# Mutating a minibinder against a mouse MATH domain

The starting design is a 94-residue minibinder that rests a helix and a strand against its target, the MATH domain of mouse TD and POZ domain-containing protein 4. All structures and binding outcomes here come from computation, not measurement.

Target sequence: KLCYRWTISNFSFFVEETEEYITSLVFSLEDNDKMTWCLRVYPTGVDEKNKDYVSLYLILLSCEKGSVWAKFEVCILNAKGEKCNTERIPSFSRIQPHQPFGFEKFITRDSFLSPAQVLTPDDKFTLLCKV

Starting design: RELFPDPDQKARFAARLRANRAIARAHGLRLVPEIANVPQGGVEKDLLTFLVEDRNDRVLASVTFDRDEMAPQADETMAAMEAFGAEIERVGRQ

Structure prediction before any mutation:
Amino acid sequence: KLCYRWTISNFSFFVEETEEYITSLVFSLEDNDKMTWCLRVYPTGVDEKNKDYVSLYLILLSCEKGSVWAKFEVCILNAKGEKCNTERIPSFSRIQPHQPFGFEKFITRDSFLSPAQVLTPDDKFTLLCKV
Amino acid sequence: RELFPDPDQKARFAARLRANRAIARAHGLRLVPEIANVPQGGVEKDLLTFLVEDRNDRVLASVTFDRDEMAPQADETMAAMEAFGAEIERVGRQ
Repeated sequence: KLCYRWTISNFSFFVEETEEYITSLVFSLEDNDKMTWCLRVYPTGVDEKNKDYVSLYLILLSCEKGSVWAKFEVCILNAKGEKCNTERIPSFSRIQPHQPFGFEKFITRDSFLSPAQVLTPDDKFTLLCKV
Repeated sequence: RELFPDPDQKARFAARLRANRAIARAHGLRLVPEIANVPQGGVEKDLLTFLVEDRNDRVLASVTFDRDEMAPQADETMAAMEAFGAEIERVGRQ
């Protein structure tokens, strides 16, 4: 299983509009550089229908066999390092390269920016995902 | 931590970033920030790359900054972003 932790700082400075996104670096299993992934986050939604949400996707970038079967789970870590807002696709799904796989409506922007939950301290947030 | 503690420099960079996005959009391209993990005790450089991608996720141009050097070298940073805008225009015509 693959586990990846991604902290994004200054996110509001870089992405202000719907359909804009931030990408992670490429990651892979320790010894398997033939199957590579990245994360793509849309802090103001992937499209106009989702402007009130953060959208979040796993992207398969390369693989040997044309597609991969995977599950996907992701959460936000709060300021205390606790898992919040866990979303998962629990069944194995066939993923093709460059096919976004994940959540148009990962979390509402109201909850994401909420002062009560403190998910984005100092204009940064941390995602923890499992593939 | 702030990329540009000086608010005038912050505004100048933000305006250039918006301008470069507009150039990319005019050619049907996307300007995408690539953000690495924030170091938590490692010694790796803290890099920020801006990618210009087509609709098929192919990277046509990029520029990379050391985040710790952007503000100390603000004039060089702004010049690099301006040059990147010219590069986006060039690849967009192809």

The binder's first helix covers target Phe13 and Phe14 and forms salt bridges with target Glu16 and Glu20. In its first strand, Pro33 and Ile35 make backbone hydrogen bonds with target Thr23, while Asp57, in a binder loop, reaches target Arg40 and His98.

Every mutation is in the binder, and each mutant is compared with the parent sequence, the best design up to that point.

## Glu34→Gln

Q: Glu34, in the first strand, lies against target Thr23 and Leu25. What does neutral glutamine do here?

A: Predicted binding is about the same, so the parent sequence stays. Gln34 adds a hydrogen bond to the backbone of target Ser24, apparently too little to matter alone.

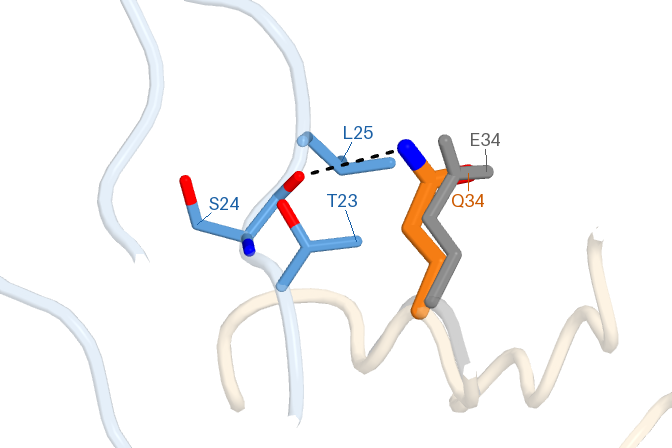
Glu34→Gln beside target Thr23, Ser24 and Leu25, with the old side chain gray, the new one orange and target residues blue. The close-ups each come from a single predicted structure, whose polar contacts are dashed; the description keeps to bonds found in a majority of the models.

## Asn37→Glu and Asp57→His

Q: Strand residue Asn37 touches target Trp6 and hydrogen-bonds to the target backbone at Arg5 and Thr7. Asp57 forms a salt bridge with target Arg40 and a hydrogen bond with target His98. How do glutamate at 37 and histidine at 57 fare?

A: This mutant is expected to be a weaker binder and is dropped. Glu37 simply rests against target Arg5, and His57 has only a hydrogen bond to target Arg40. Either substitution could be responsible.

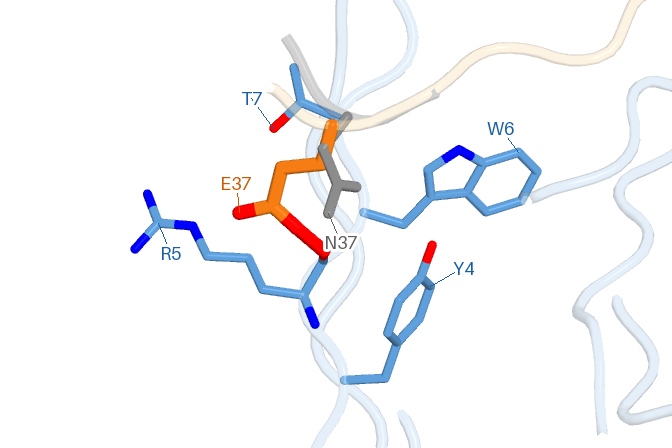
Asn37→Glu with target Tyr4, Arg5, Trp6 and Thr7.

## Glu34→Gln and Ala83→Arg

Q: Glu34, beside target Thr23 and Leu25, again becomes glutamine. Ala83, in the third helix and without lasting target contact, becomes arginine. What follows?

A: Predicted affinity is higher, and both mutations enter the parent sequence. Gln34 again bonds to the backbone of target Ser24, while Arg83 finds no steady partner on the target. Since Gln34 alone changes little, Arg83 probably contributes, by itself or in combination, but the contacts do not show how.

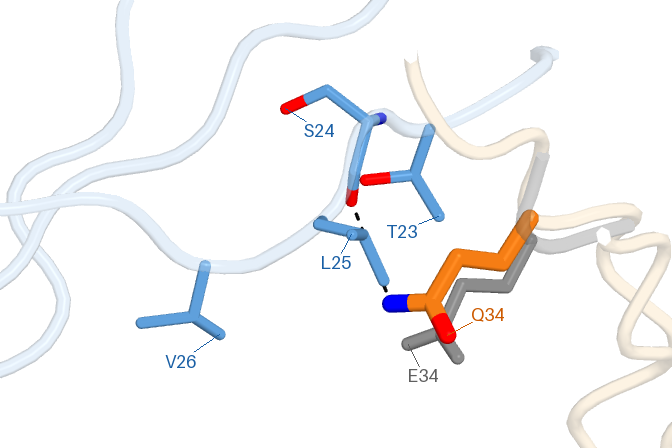
Glu34→Gln with target Thr23, Ser24, Leu25 and Val26.

## Arg30→Trp

Q: Arg30, in the first strand, leans on target Tyr21. How does tryptophan compare?

A: Predicted affinity hardly moves, and Arg30 stays. Trp30 only grazes target Tyr21, so the two aromatic side chains do not appear to stack usefully.

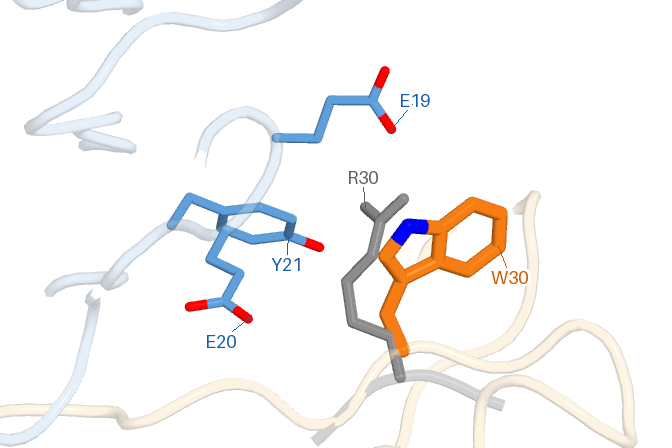
Arg30→Trp near target Glu19, Glu20 and Tyr21.

## Pro33→Leu

Q: Pro33 touches target Phe14 and pairs its backbone with that of target Thr23. What happens with leucine?

A: The mutation is predicted to diminish binding and is discarded. Leu33 keeps both contacts and reaches target Ile22, but binder Val32 loses target Thr23, and binder Gln34 loses its bond to target Ser24. Compact, rigid proline may hold this stretch of strand in a better shape.

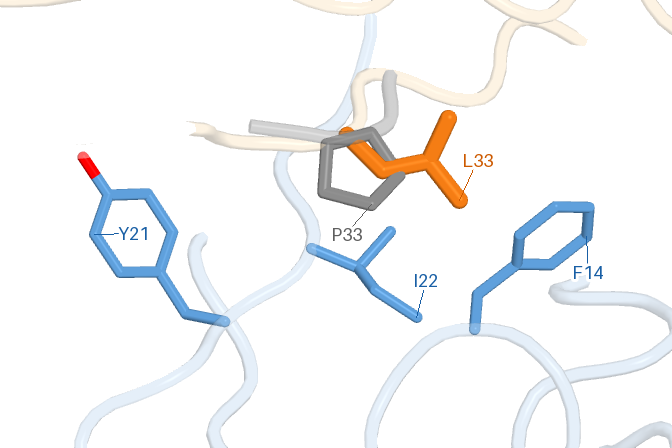
Pro33→Leu among target Phe14, Tyr21 and Ile22.

## Glu2→Arg and Asn37→Leu

Q: Loop residue Glu2 brushes target Asn10. Asn37 touches target Tyr4 and Trp6 and hydrogen-bonds to target Tyr4, Arg5 and Thr7. What comes of arginine at 2 and leucine at 37?

A: Binding is predicted to be similar, and neither is kept. Arg2 skims target Asn10 and Asp123, while Leu37 lies against target Tyr4, Trp6 and Thr7 without hydrogen bonds. Nonpolar contact may offset the lost bonds, though the two mutations cannot be separated.

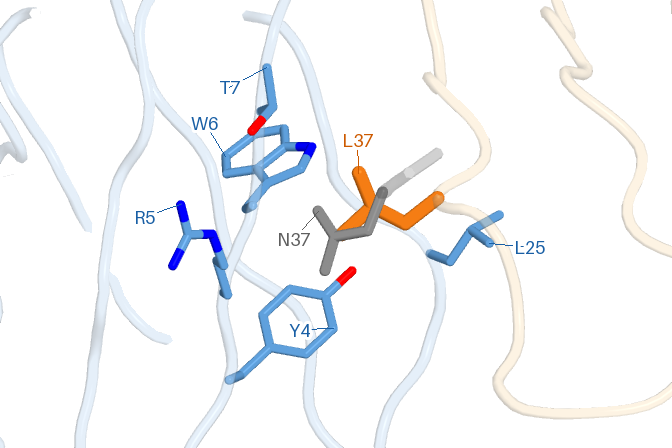
Asn37→Leu with target Tyr4, Arg5, Trp6, Thr7 and Leu25.

## Arg1→Tyr

Q: Arg1, at the binder's amino terminus, hydrogen-bonds through its backbone to target Asn10. Does tyrosine alter the outcome?

A: Predicted binding stays level, and the parent sequence stands. Tyr1 makes the same bond, which needs no particular side chain.

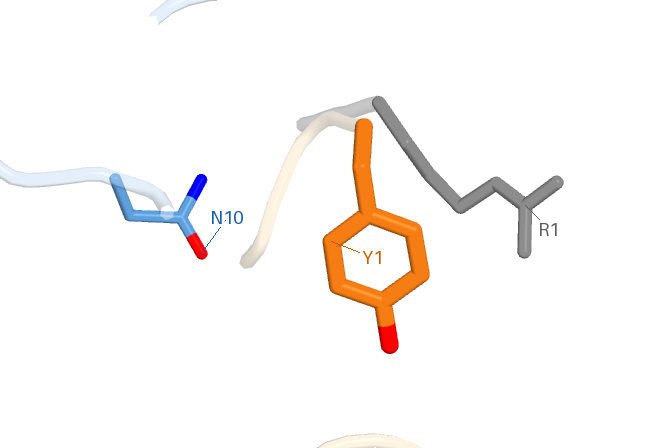
Arg1→Tyr beside target Asn10.

## Ile35→Thr

Q: Ile35 nestles among target Ile8, Phe14 and Ile22, and its backbone bonds to target Trp6 and Thr23. How does smaller, polar threonine do?

A: The mutant is expected to bind about as well and is not adopted. Thr35 gives up the hydrophobic contacts but keeps the backbone bonds and adds a hydrogen bond to target Trp6, which may compensate.

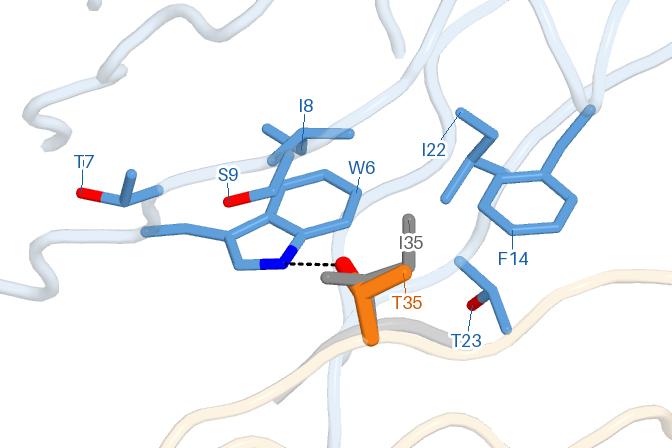
Ile35→Thr amid target Trp6, Ile8, Phe14, Ile22 and Thr23.

## Lys10→Ala

Q: Lys10, in the first helix, lies against target Phe13. What does trimming it to alanine do?

A: There is little change in predicted affinity, so Lys10 remains. Ala10 scarcely reaches target Phe13, suggesting that this contact is dispensable, perhaps because other binder residues also cover the ring.

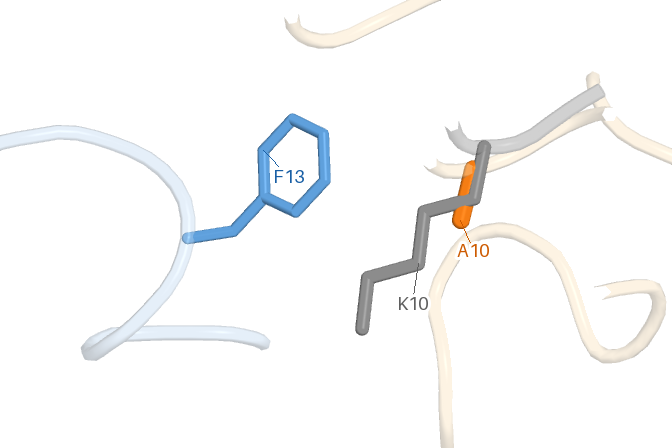
Lys10→Ala next to target Phe13.

## Asn56→His and Arg67→Thr

Q: Loop residue Asn56 grazes target His98, and Arg67, in the second helix, hydrogen-bonds to target Asn10. What if they become histidine and threonine, respectively?

A: Predicted binding is comparable, and neither is carried forward. His56 remains at the fringe of target His98, while Thr67 has no lasting target contact. The bond from position 67 seems not to be essential.

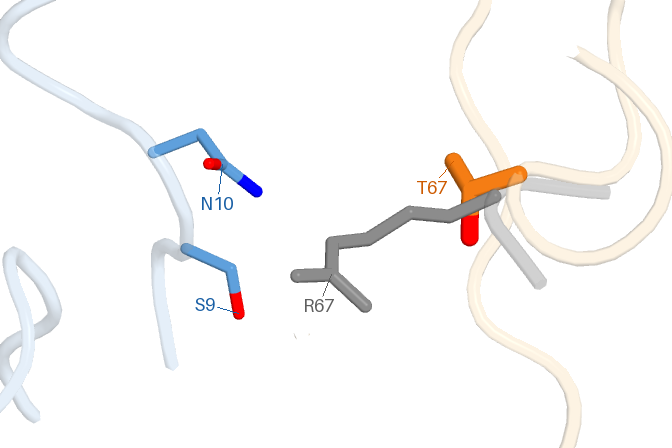
Arg67→Thr with target Ser9 and Asn10.

## Pro33→Trp and Leu48→Met

Q: Pro33 and second-strand Leu48 both touch target Phe14, and Pro33 also pairs with target Thr23. What results from tryptophan at 33 and methionine at 48?

A: Predicted binding is far weaker, and the pair is rejected. The binder cannot be placed reliably on the target, so its contacts are unknown. Bulky tryptophan may disrupt the strand pairing, in line with the leucine result, but Met48 could share the blame.

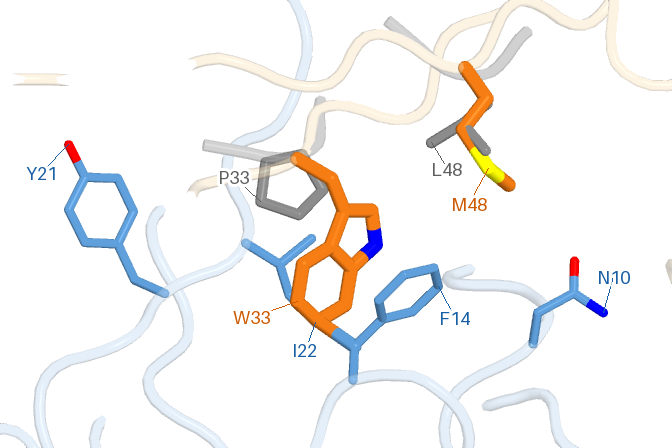
Pro33→Trp and Leu48→Met with target Asn10, Phe14, Tyr21 and Ile22.

## Asp57→Gln

Q: Asp57 pairs its charge with target Arg40 and hydrogen-bonds to target His98. How does uncharged glutamine compare?

A: Affinity is predicted to be much the same, and Asp57 stays. Gln57 hydrogen-bonds to both partners and rests against the histidine, so neutral polar contacts can apparently replace the salt bridge.

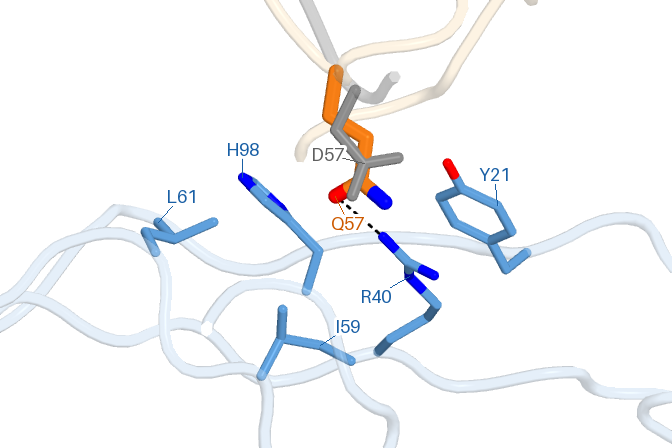
Asp57→Gln near target Tyr21, Arg40 and His98.

## Ala36→Thr

Q: Ala36, in the first strand, touches target Leu25. What is the effect of threonine?

A: Predicted binding holds steady, leaving the parent sequence as it is. Thr36 touches the same leucine, and its added bulk and hydroxyl seem to find no further partner.

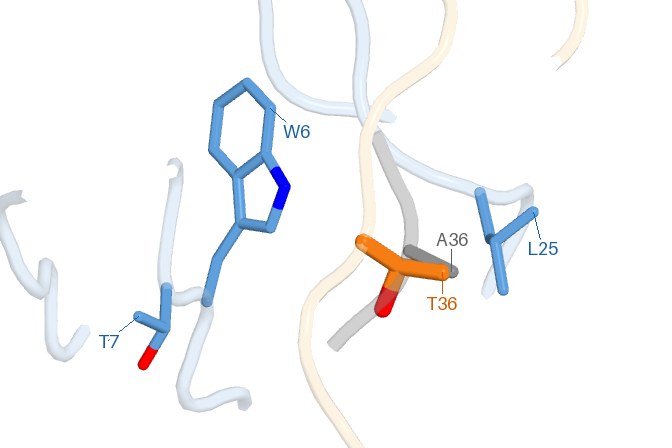
Ala36→Thr with target Trp6, Thr7 and Leu25.

## Ile35→Phe

Q: Ile35 occupies the hydrophobic patch formed by target Ile8, Phe14 and Ile22. What does phenylalanine do there?

A: Predicted affinity is lower, so Ile35 is retained. Phe35 keeps those contacts and the backbone bonds and adds target Ser9, but binder Asn37 loses contacts with target Arg5 and Trp6. Those losses also occur in neutral mutants, making them a poor explanation. Since smaller threonine is tolerated, the ring may be too bulky.

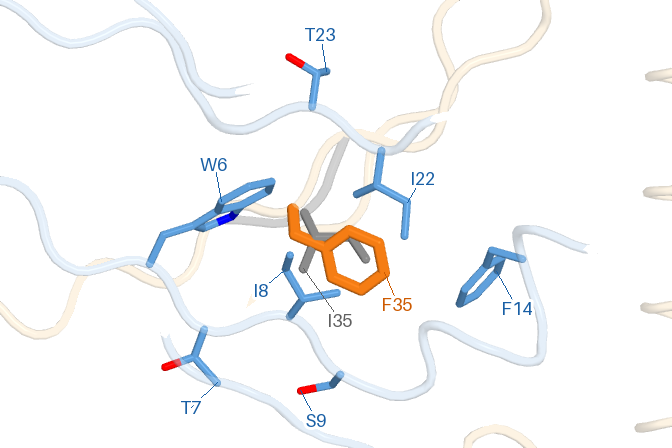
Ile35→Phe amid target Trp6, Ile8, Ser9, Phe14 and Ile22.

## Arg1→Ala

Q: Arg1 meets target Asn10 through a backbone hydrogen bond. What happens when it is shortened to alanine?

A: This is predicted to boost binding slightly, and Ala1 joins the parent sequence. The backbone bond persists, as it does with tyrosine, and the contacts leave the gain unexplained.

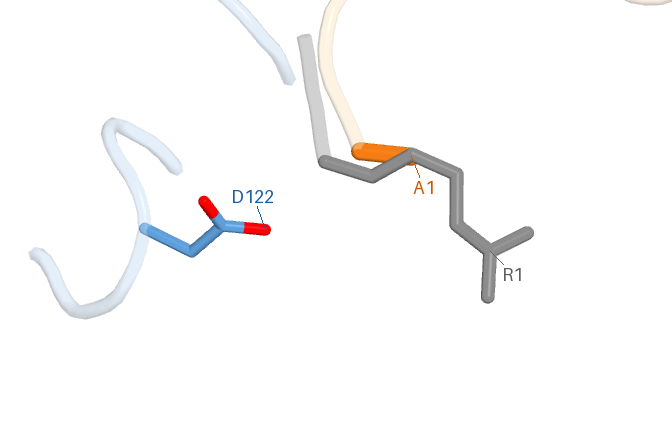
Arg1→Ala with target Asp122.

## Arg67→Gln

Q: Arg67 reaches from the second helix to hydrogen-bond with target Asn10. How does glutamine fare?

A: The mutant is expected to be a slightly stronger binder and becomes the parent sequence. Gln67 hydrogen-bonds to both Ser9 and Asn10 of the target. Elsewhere, binder Leu3 gains a backbone bond to target Asn10 and binder Asp46 a salt bridge with target Lys124, while some contacts with target Phe14 and Arg5 lapse. An amide both donates and accepts hydrogen bonds, which may suit this target loop, whereas threonine may be too short to reach it.

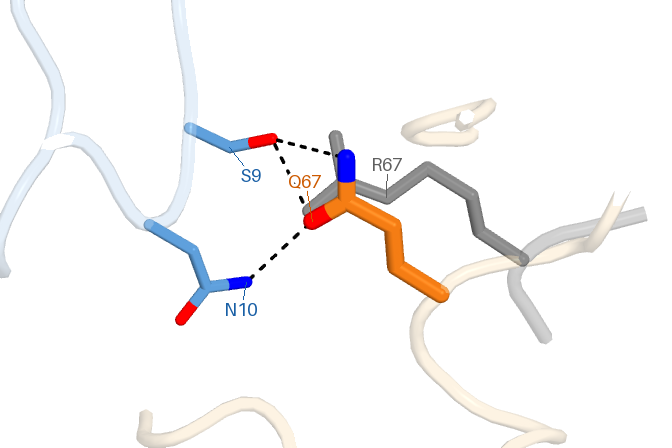
Arg67→Gln beside target Ser9 and Asn10.

## The design with Arg1→Ala, Glu34→Gln, Arg67→Gln and Ala83→Arg

The best design overall carries these four mutations. Its predicted binding is far stronger than the starting design's, and its interface is modelled with confidence.

Final design: AELFPDPDQKARFAARLRANRAIARAHGLRLVPQIANVPQGGVEKDLLTFLVEDRNDRVLASVTFDQDEMAPQADETMAAMERFGAEIERVGRQ

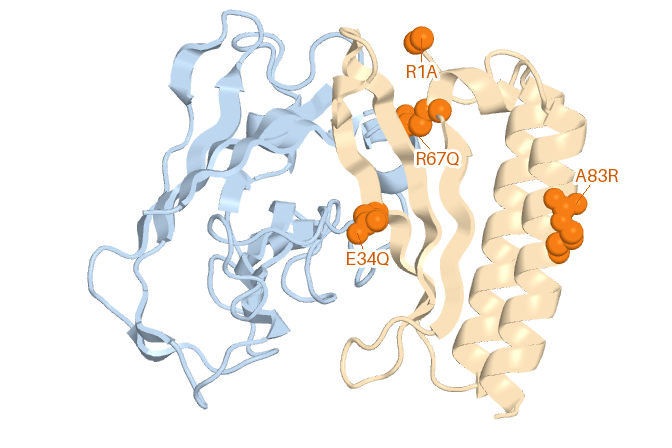
The whole final complex, with the target pale blue, the binder pale orange and the side chains that differ from the start as orange spheres.

## What this target wants from a binder

The predictions favor a strand that pairs with the backbone of target Thr23 and presents modestly sized side chains to target Ile8, Phe14 and Ile22. That means proline at binder position 33 and isoleucine at 35, where threonine is tolerated. Around them, the modelled binder covers target Phe13 with its own nonpolar Leu3, Phe13 and Leu17, sets Leu48 against target Phe14, and offers positive Arg21 and Arg25 to target Glu20.

At the edges, the predictions favor hydrogen-bonding side chains: glutamine at 67 for target Ser9 and Asn10, and aspartate or glutamine at 57 for target Arg40 and His98. They also favor binder Gln34 together with Arg83, and slightly favor Ala1, for reasons the contacts do not settle.

The main things to avoid are extra bulk at binder positions 33 and 35 and the combination of Glu37 with His57. Leu33 and Phe35 each touch more of the target than the residues they replace, yet both lower predicted affinity.